Fitting a minibinder to a HEPN domain-containing protein

An aspartate sits on a helix at the heart of this site, a negative charge amid several arginines. It belongs to our target, a HEPN domain-containing protein, and facing it is a minibinder of 66 residues. All structures and binding outcomes here are computed, not measured.

Target sequence: MTFDWSEYLKLARELAGENGSSANEEARLRSSISRAYFAAYCVARKCLIDKGQGIPGGPKGHRYICNFLQESIFEEEKQAGEDLDRLRNRRNQADYDDFMRNLSAVVGDSLNRSVRVISWAQGSH

Starting binder: NEQERIEAAVEALKGMTPKQQVAALKQAAIEAGSNEFAQELFINAQEKVGLSSKQSDDFLDWLDEF

This is the structural model for those sequences.
Amino acid sequence: MTFDWSEYLKLARELAGENGSSANEEARLRSSISRAYFAAYCVARKCLIDKGQGIPGGPKGHRYICNFLQESIFEEEKQAGEDLDRLRNRRNQADYDDFMRNLSAVVGDSLNRSVRVISWAQGSH
Amino acid sequence: NEQERIEAAVEALKGMTPKQQVAALKQAAIEAGSNEFAQELFINAQEKVGLSSKQSDDFLDWLDEF
């Protein structure tokens, strides 16, 4: 009965595509970035909890997980942490900044990083 | 045309080192003089060649100043 957080990646891909061309295209692209981050974050969070890692609740969890992964001695984990931290920064821009440069490229980059984080979390490692 | 130029630039990356790939992407963006072209080129390079996170950081951080 638990929600499959990777479903947010599917939504992020749909939002980034041309489905439902509307007057709010920038809103859709900004939402794509946000969903790509949350897919990666929640999948990574679940992965770490399943391994017994204690994760702070609420907003502190985001920074904690990014830092924890980036400090890993395992290169794949360190890379996942770097991707997640970049995603987090882009999500903050998408959710709070009135102006974003290079939105199309940022969406593509965010989707790509989200795929890598999820692949790391769900793969044999 | 614009799409043919993107395809040619992306194809050329396949024989390059990662450092050369980023340099080539920046050079193509400079020659085109178009932020929209640079973004489309980047998206295609990621899709068809694949870029590391470090390569993507380098190009996108540079593009923010472009």
């Amino acid at each position: 009965m638990t929600f499959d957080w990777s479903e947010y990646l599917k939504l992020a891909r749909e939002l980034a595509g041309e489905n439902g061309s509307s007057a709010n295209e920038e809103a859709r692209l900004r939402s794509s970035i946000s969903r790509a981050y949350f897919a990666a974050y929640c999948v990574a969070r679940k992965c770490l909890i399943d391994k017994g890692q204690g994760i702070p609740g609420g907003p502190k969890g985001h920074r904690y997980i990014c830092n924890f992964l980036q400090e890993s001695i395992f290169e794949e984990e360190k890379q996942a942490g770097e991707d997640l931290d970049r995603l987090r920064n882009r999500r903050n821009q998408a959710d709070y900044d009135d102006f974003m440069r290079n939105l199309s490229a940022v969406v593509g980059d965010s989707l790509n990083r989200s795929v890598r984080v999820i692949s790391w979390a769900q793969g044999s490692h | 045309n614009e799409q043919e130029r993107i395809e040619a630039a992306v194809e050329a990356l396949k024989g390059m080192t990662p450092k050369q790939q980023v340099a080539a992407l920046k050079q193509a963006a400079i020659e085109a003089g178009s932020n929209e072209f640079a973004q489309e080129l980047f998206i295609n390079a990621q899709e068809k060649v694949g870029l590391s996170s470090k390569q993507s950081d380098d190009f996108l951080d540079w593009l923010d100043e472009f």

At the start, the binder's helix 3 lies along the target from Asn102 to that aspartate, Asp109. Helix 4 touches the same stretch and also reaches target Gln79, Asp83 and the arginines. Each round edits the working design, meaning the best one so far, and is compared with it.

1. Problem: Binder Leu60, on helix 4, rests against target Asp109. Does L60Y hurt or help predicted binding? Solution: It hurts badly. The variant cannot be placed reliably on the target, so there are no new contacts to inspect. A tyrosine ring may be too bulky for this space. Leu60 stays.

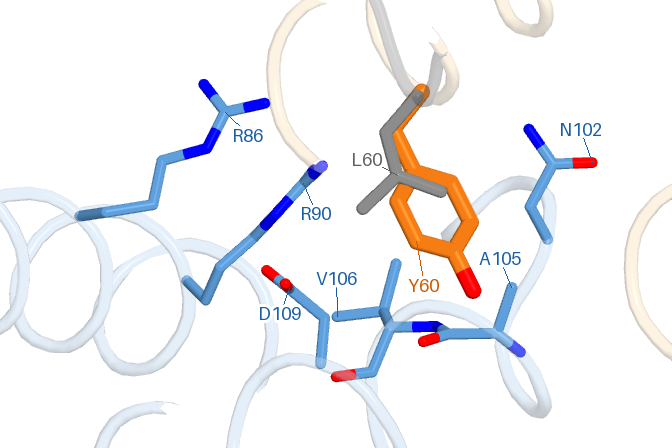
L60Y overlaid on the earlier pose, with the old side chain gray, the new one orange and target residues, including Ala105 and Asp109, blue. In every panel, a dashed line is a polar contact in that particular model; the text counts only contacts that most of the models share.

2. Problem: L60E puts a glutamate in place of the same leucine beside target Asp109. Is weaker binding expected than with the working design? Solution: Yes, far weaker binding is predicted, and the edit is dropped. No dependable pose emerges. Glutamate probably pays twice, giving up hydrophobic surface and bringing one negative charge close to another.

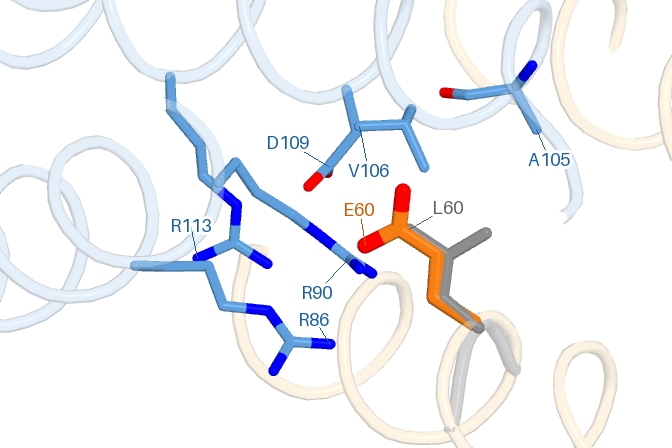
L60E overlaid on the earlier pose, near target Arg86, Ala105 and Asp109.

3. Problem: Binder Gln46, on helix 3, only grazes target Gly108, Asp109 and Asn112. What is Q46M likely to do to binding? Solution: It is predicted to enhance it, and Met46 joins the working design. Methionine settles against all three residues. Glycine leaves the surface of a helix exposed, and a flexible, nonpolar side chain plausibly covers that patch better than an amide that prefers water.

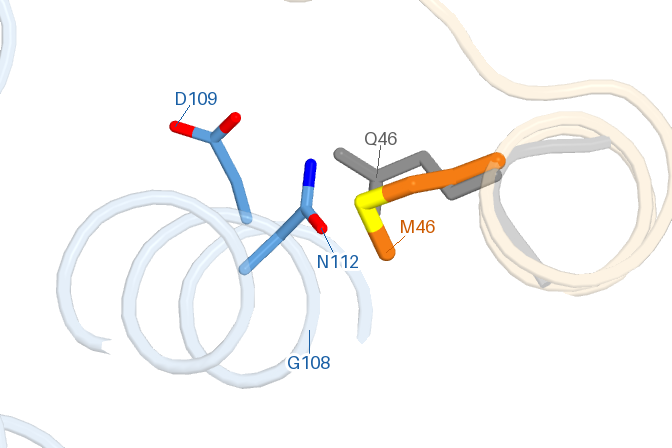
Q46M with target Gly108, Asp109 and Asn112.

4. Problem: Binder Phe42, on helix 3, lies against target Ala105 and Asp109. Binder Asp64, on helix 4, hydrogen-bonds to target Asn102 and, through its backbone, to Arg101. With F42E and D64Y, is the binder expected to hold on as well as before? Solution: No, its predicted hold is much poorer, and neither edit is kept. The pose becomes uncertain. Trading a ring for an acid beside target Asp109 looks unfavorable, but the new tyrosine could also be responsible.

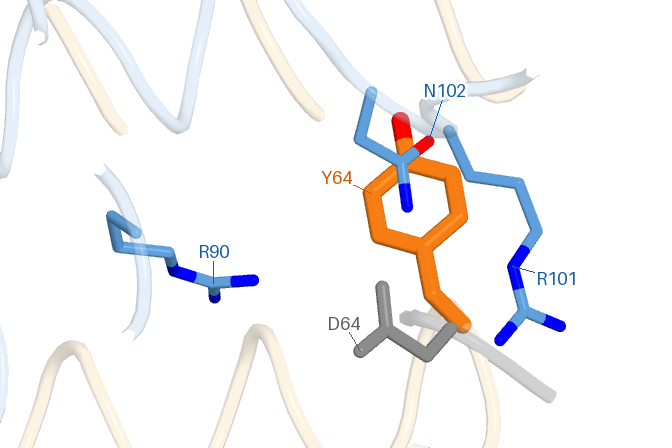
D64Y overlaid on the earlier pose, with target Arg90, Arg101 and Asn102.

5. Problem: Binder Gln39, on helix 3, touches target Asn102 and Ala105 and hydrogen-bonds to the backbone of Ser104 and Ala105. Does Q39N hurt or help modelled binding? Solution: It helps, and Asn39 is carried forward. The shorter amide keeps the packing and the bond to the Ala105 backbone, and hydrogen-bonds to Asn102 and Ser104. Elsewhere, the backbones of binder Leu63 and Phe66 gain bonds to target Asn102 and Arg101 respectively, while binder Met46 loses its packing against Asp109 and binder Asp64 its bond to Asn102. A shorter reach may suit this turn, where a target loop enters a helix.

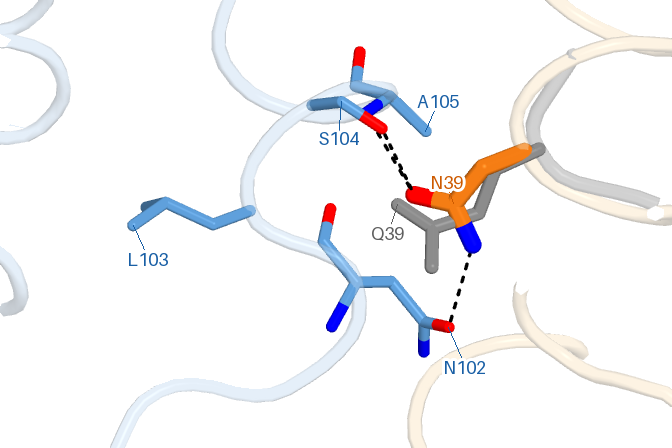
Q39N with target Asn102, Leu103, Ser104 and Ala105.

6. Problem: Binder Met46 now covers target Gly108 and Asn112, and binder Leu60 still meets target Asp109. Is weaker binding expected from M46K together with L60E? Solution: Yes, much weaker binding is predicted, so both are discarded. The variant has no convincing placement. L60E was already very damaging alone, so this round says little about the lysine.

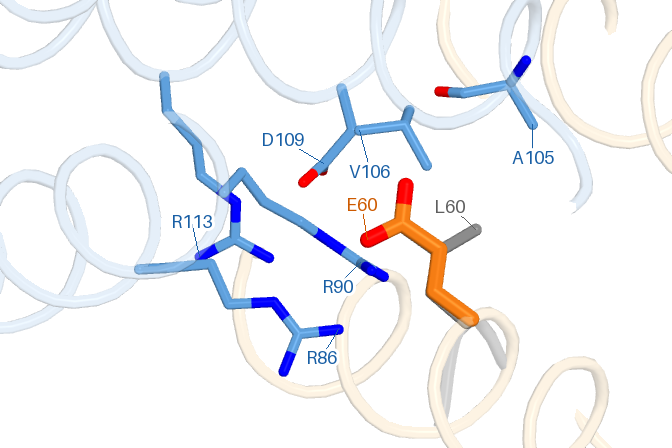
L60E overlaid on the earlier pose, among target Arg86, Arg90, Asp109 and Arg113.

7. Problem: Binder Asn35, on helix 3, hydrogen-bonds to target Asn102. What is N35K likely to do to binding? Solution: It is predicted to diminish it sharply, and Asn35 stays. Lysine only brushes target Arg101 and Asn102. Binder Met46 regains target Asp109, but binder Asp64 loses a salt bridge to target Arg90, and binder Phe66 its backbone bond to Arg101. The missing amide and a positive charge near Arg101 may together unsettle this edge of the interface.

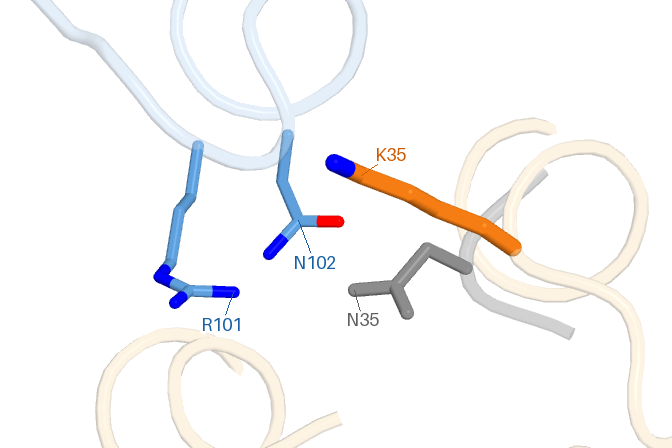
N35K with target Arg101 and Asn102.

8. Problem: Binder Asn39 bonds to target Asn102, Ser104 and Ala105. Binder Ser53, on helix 4, hydrogen-bonds to target Gln79, Asp83 and Arg116, and through its backbone to Arg113. After N39Y and S53Y, is the modelled grip as good as before? Solution: No, it is predicted to be far weaker, and the working design is unchanged. No trustworthy pose is found. Both edits put large rings where small polar groups made hydrogen bonds, so crowding at either position could explain the loss.

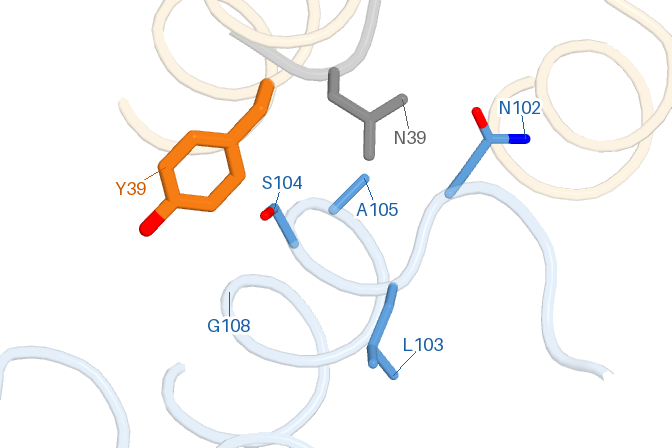
N39Y with target Asn102, Ser104, Ala105 and Gly108.

9. Problem: Binder Glu65, at the end of helix 4, makes only glancing contact with target Arg101. Does E65M hurt or help computed binding? Solution: It hurts, and Glu65 remains. Methionine is just as marginally in touch with Arg101, so the contacts do not explain the result. Losing a longer-range attraction to the target's arginines is one possibility.

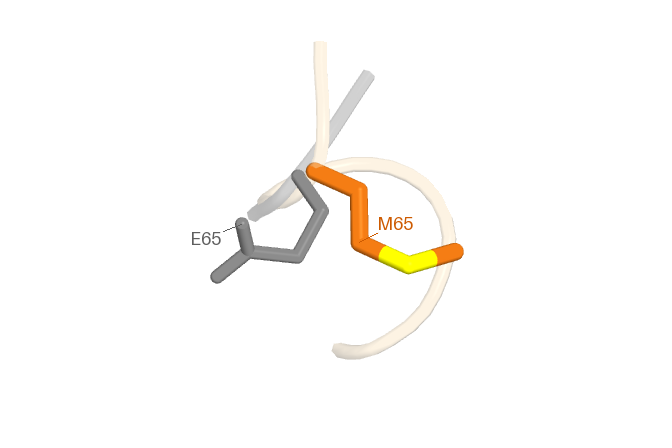
E65M, with no target residue near enough to be drawn.

10. Problem: L60P replaces the binder leucine that leans on target Asp109. Is this variant expected to bind less well than the working design? Solution: Yes, a large loss is predicted, and leucine is retained. The binder's position on the target is unresolved. Proline lacks the backbone hydrogen that a helix uses for bonding, so it probably distorts helix 4 as well as removing the leucine's packing.

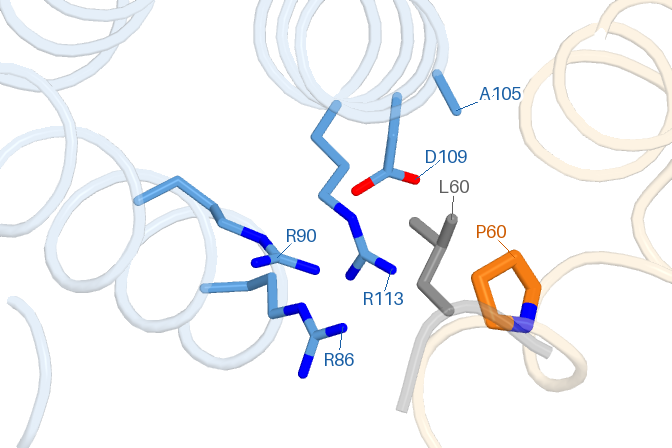
L60P overlaid on the earlier pose, near target Arg86, Ala105 and Asp109.

11. Problem: Binder Asn39 combines packing with hydrogen bonds around target Asn102, Ser104 and Ala105. What is N39I likely to do to binding? Solution: It is expected to diminish it greatly, so Asn39 stays. Isoleucine still touches Asn102 and Ala105, but the hydrogen bonds vanish. Binder Ile43 also loses its packing against Ser104 and Ala105, and binder Asp64 its bridge to target Arg90, although binder Met46 regains target Asp109. Both glutamine and asparagine form bonds here, which suggests that packing cannot substitute for an amide.

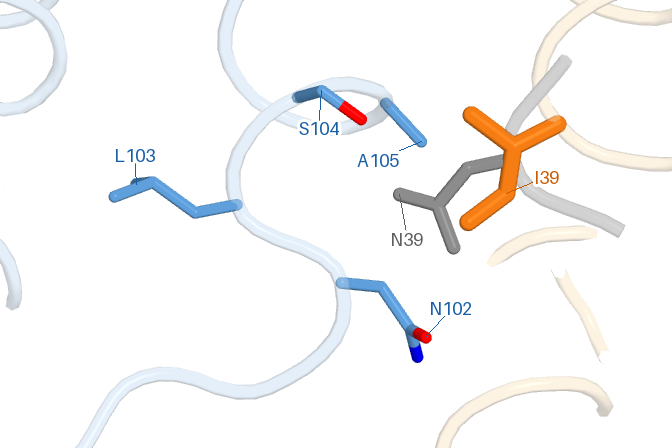
N39I with target Asn102, Leu103, Ser104 and Ala105.

12. Problem: Binder Ser56, on helix 4, scarcely reaches target Asp109 and Arg113, while binder Asn39 sits against target Asn102 and Ala105. With N39F and S56Y, is the binder expected to hold on as well as before? Solution: No, the predicted hold is much worse, and both edits are set aside. There is no reliable pose to examine. Phenylalanine cannot supply the amide's hydrogen bonds, and tyrosine may overfill the serine's space, but their effects cannot be separated.

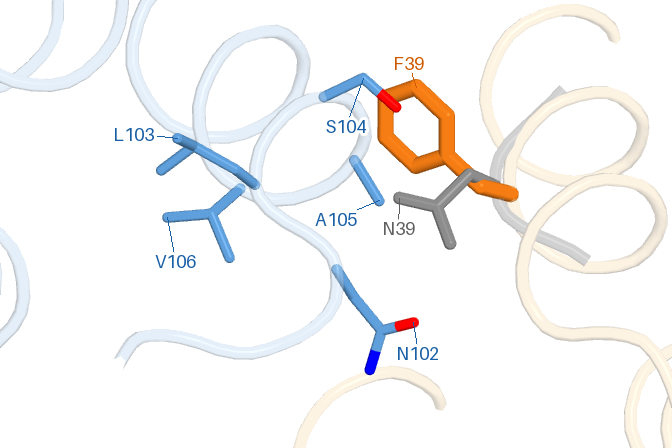
N39F overlaid on the earlier pose, with target Asn102, Ser104 and Ala105.

13. Problem: Binder Ile43, on helix 3, nestles against target Ser104 and Ala105. Does I43T hurt or help predicted binding? Solution: It hurts, and Ile43 is kept. Threonine hardly reaches either residue, and renewed contact between binder Met46 and target Asp109 does not compensate. These small target side chains seem to need a larger, more hydrophobic partner to close the gap.

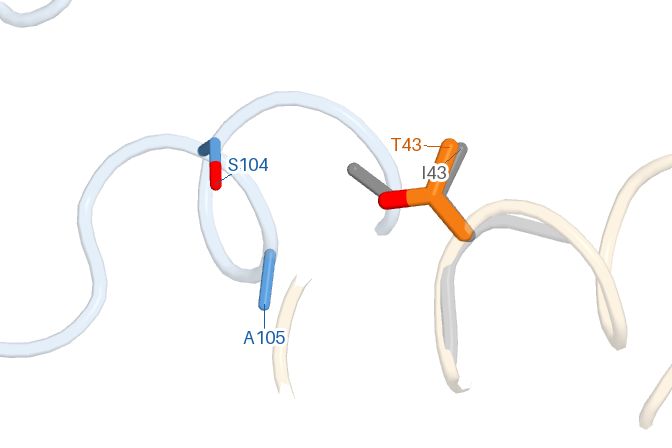
I43T with target Ser104 and Ala105.

14. Problem: Binder Phe42 covers target Ala105 and Asp109, and binder Ser53 bonds to target Gln79, Asp83, Arg113 and Arg116. Is weaker binding expected from F42Y with S53Q? Solution: No, better binding is predicted, and both edits enter the working design. Tyr42 preserves the ring's packing and adds a hydrogen bond to Asp109. Gln53 lies against Gln79 and Asp83, bonding to Asp83 and the Gln79 backbone, but gives up the bonds to the arginines. Binder Asn39 also loses its bonds to target Asn102 and Ala105. The new contacts apparently outweigh these losses, though neither edit can be credited alone.

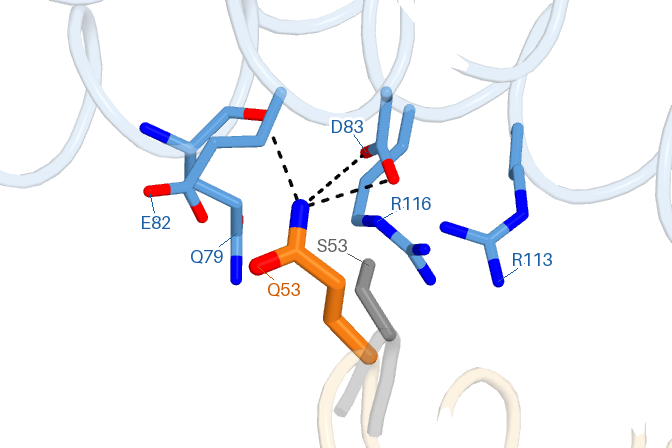
S53Q with target Gln79, Glu82, Asp83, Arg113 and Arg116.

15. Problem: Binder Asp57, on helix 4, forms salt bridges with target Arg86 and Arg113. What is D57L likely to do to binding? Solution: It is predicted to diminish it severely, and Asp57 stays. The variant finds no well-defined position on the target. Leucine resembles aspartate in shape but carries no charge, so it presumably leaves the arginines without an important partner.

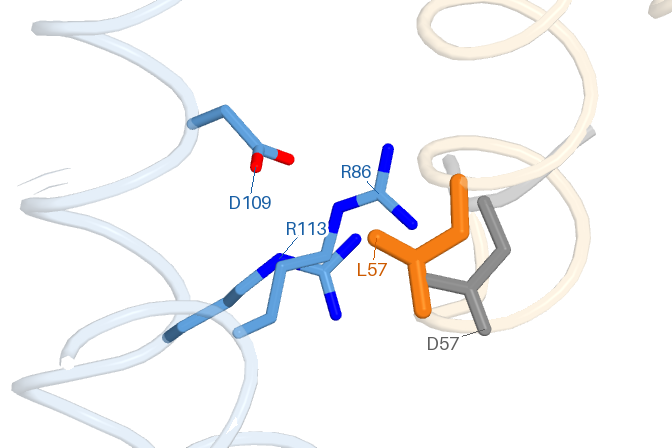
D57L overlaid on the earlier pose, with target Arg86, Asp109 and Arg113.

16. Problem: L60I swaps the binder leucine next to target Asp109 for its isomer. Is the variant expected to hold on as well as before? Solution: Yes, and the predicted hold is even better, so Ile60 is adopted. It keeps the contact with Asp109 and also reaches target Ala105. Binder Met46 returns to Asp109, and binder Gln53 now rests against target Arg116. Branching closer to the backbone seems to refine the fit without tyrosine's bulk, glutamate's charge or proline's strain.

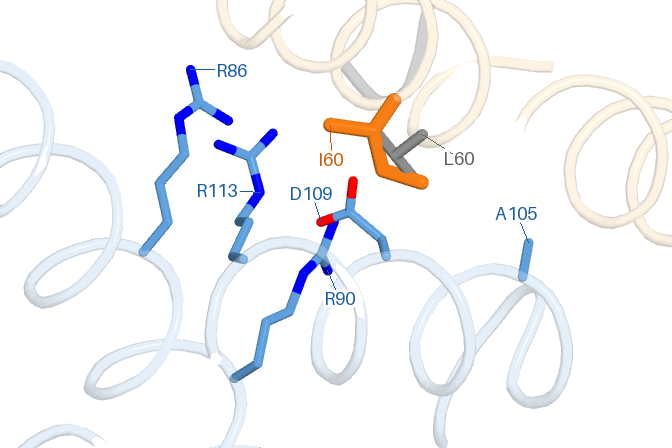
L60I with target Arg86, Arg90, Ala105, Asp109 and Arg113.

The best design overall carries Q39N, F42Y, Q46M, S53Q and L60I. It is predicted to bind far better than the starting binder, and its interface is modelled with confidence.

Final binder: NEQERIEAAVEALKGMTPKQQVAALKQAAIEAGSNEFANELYINAMEKVGLSQKQSDDFIDWLDEF

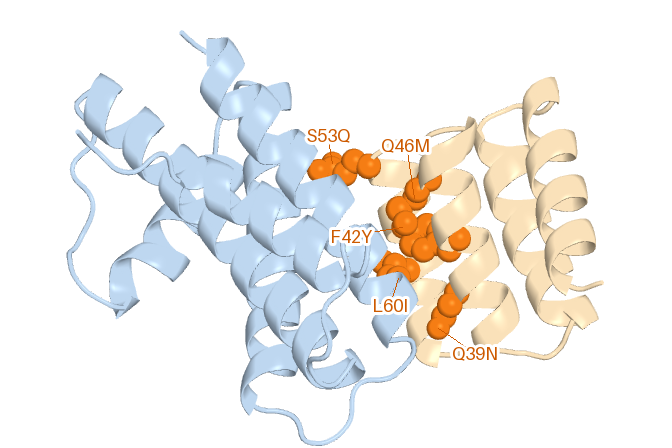
The whole final complex, with the target pale blue, the binder pale orange and the side chains that differ from the start as orange spheres.

So what does this target want? On binder helix 3, the predictions favor amides facing the target's loop and the turn after it: Asn35 for target Asn102, and Asn39 for target Ser104. Further along they favor nonpolar cover, with binder Ile43 over target Ser104 and Ala105, and binder Met46 over target Gly108, Asp109 and Asn112. A ring at binder position 42 also lies on Asp109, and tyrosine there adds a hydrogen bond.

On helix 4, the predictions favor a medium-sized aliphatic side chain at position 60, with isoleucine ahead of leucine, and an acid at 57 to meet target Arg86 and Arg113. Binder Asp61 and Asp64 extend that charge pairing to target Arg86 and Arg90 respectively, and even at the peripheral position 65, glutamate is preferred to methionine. Binder Gln53 fits against target Gln79, Asp83 and Arg116, though its benefit is seen only together with Tyr42.

The predictions argue against tyrosine, glutamate or proline at binder position 60, lysine at 35, a smaller polar residue at 43, and giving up the amide at 39 or the charge at 57. Rings at 39, 53, 56 and 64, glutamate at 42 and lysine at 46 appear only in unfavorable pairs of edits, so the case against each is less certain.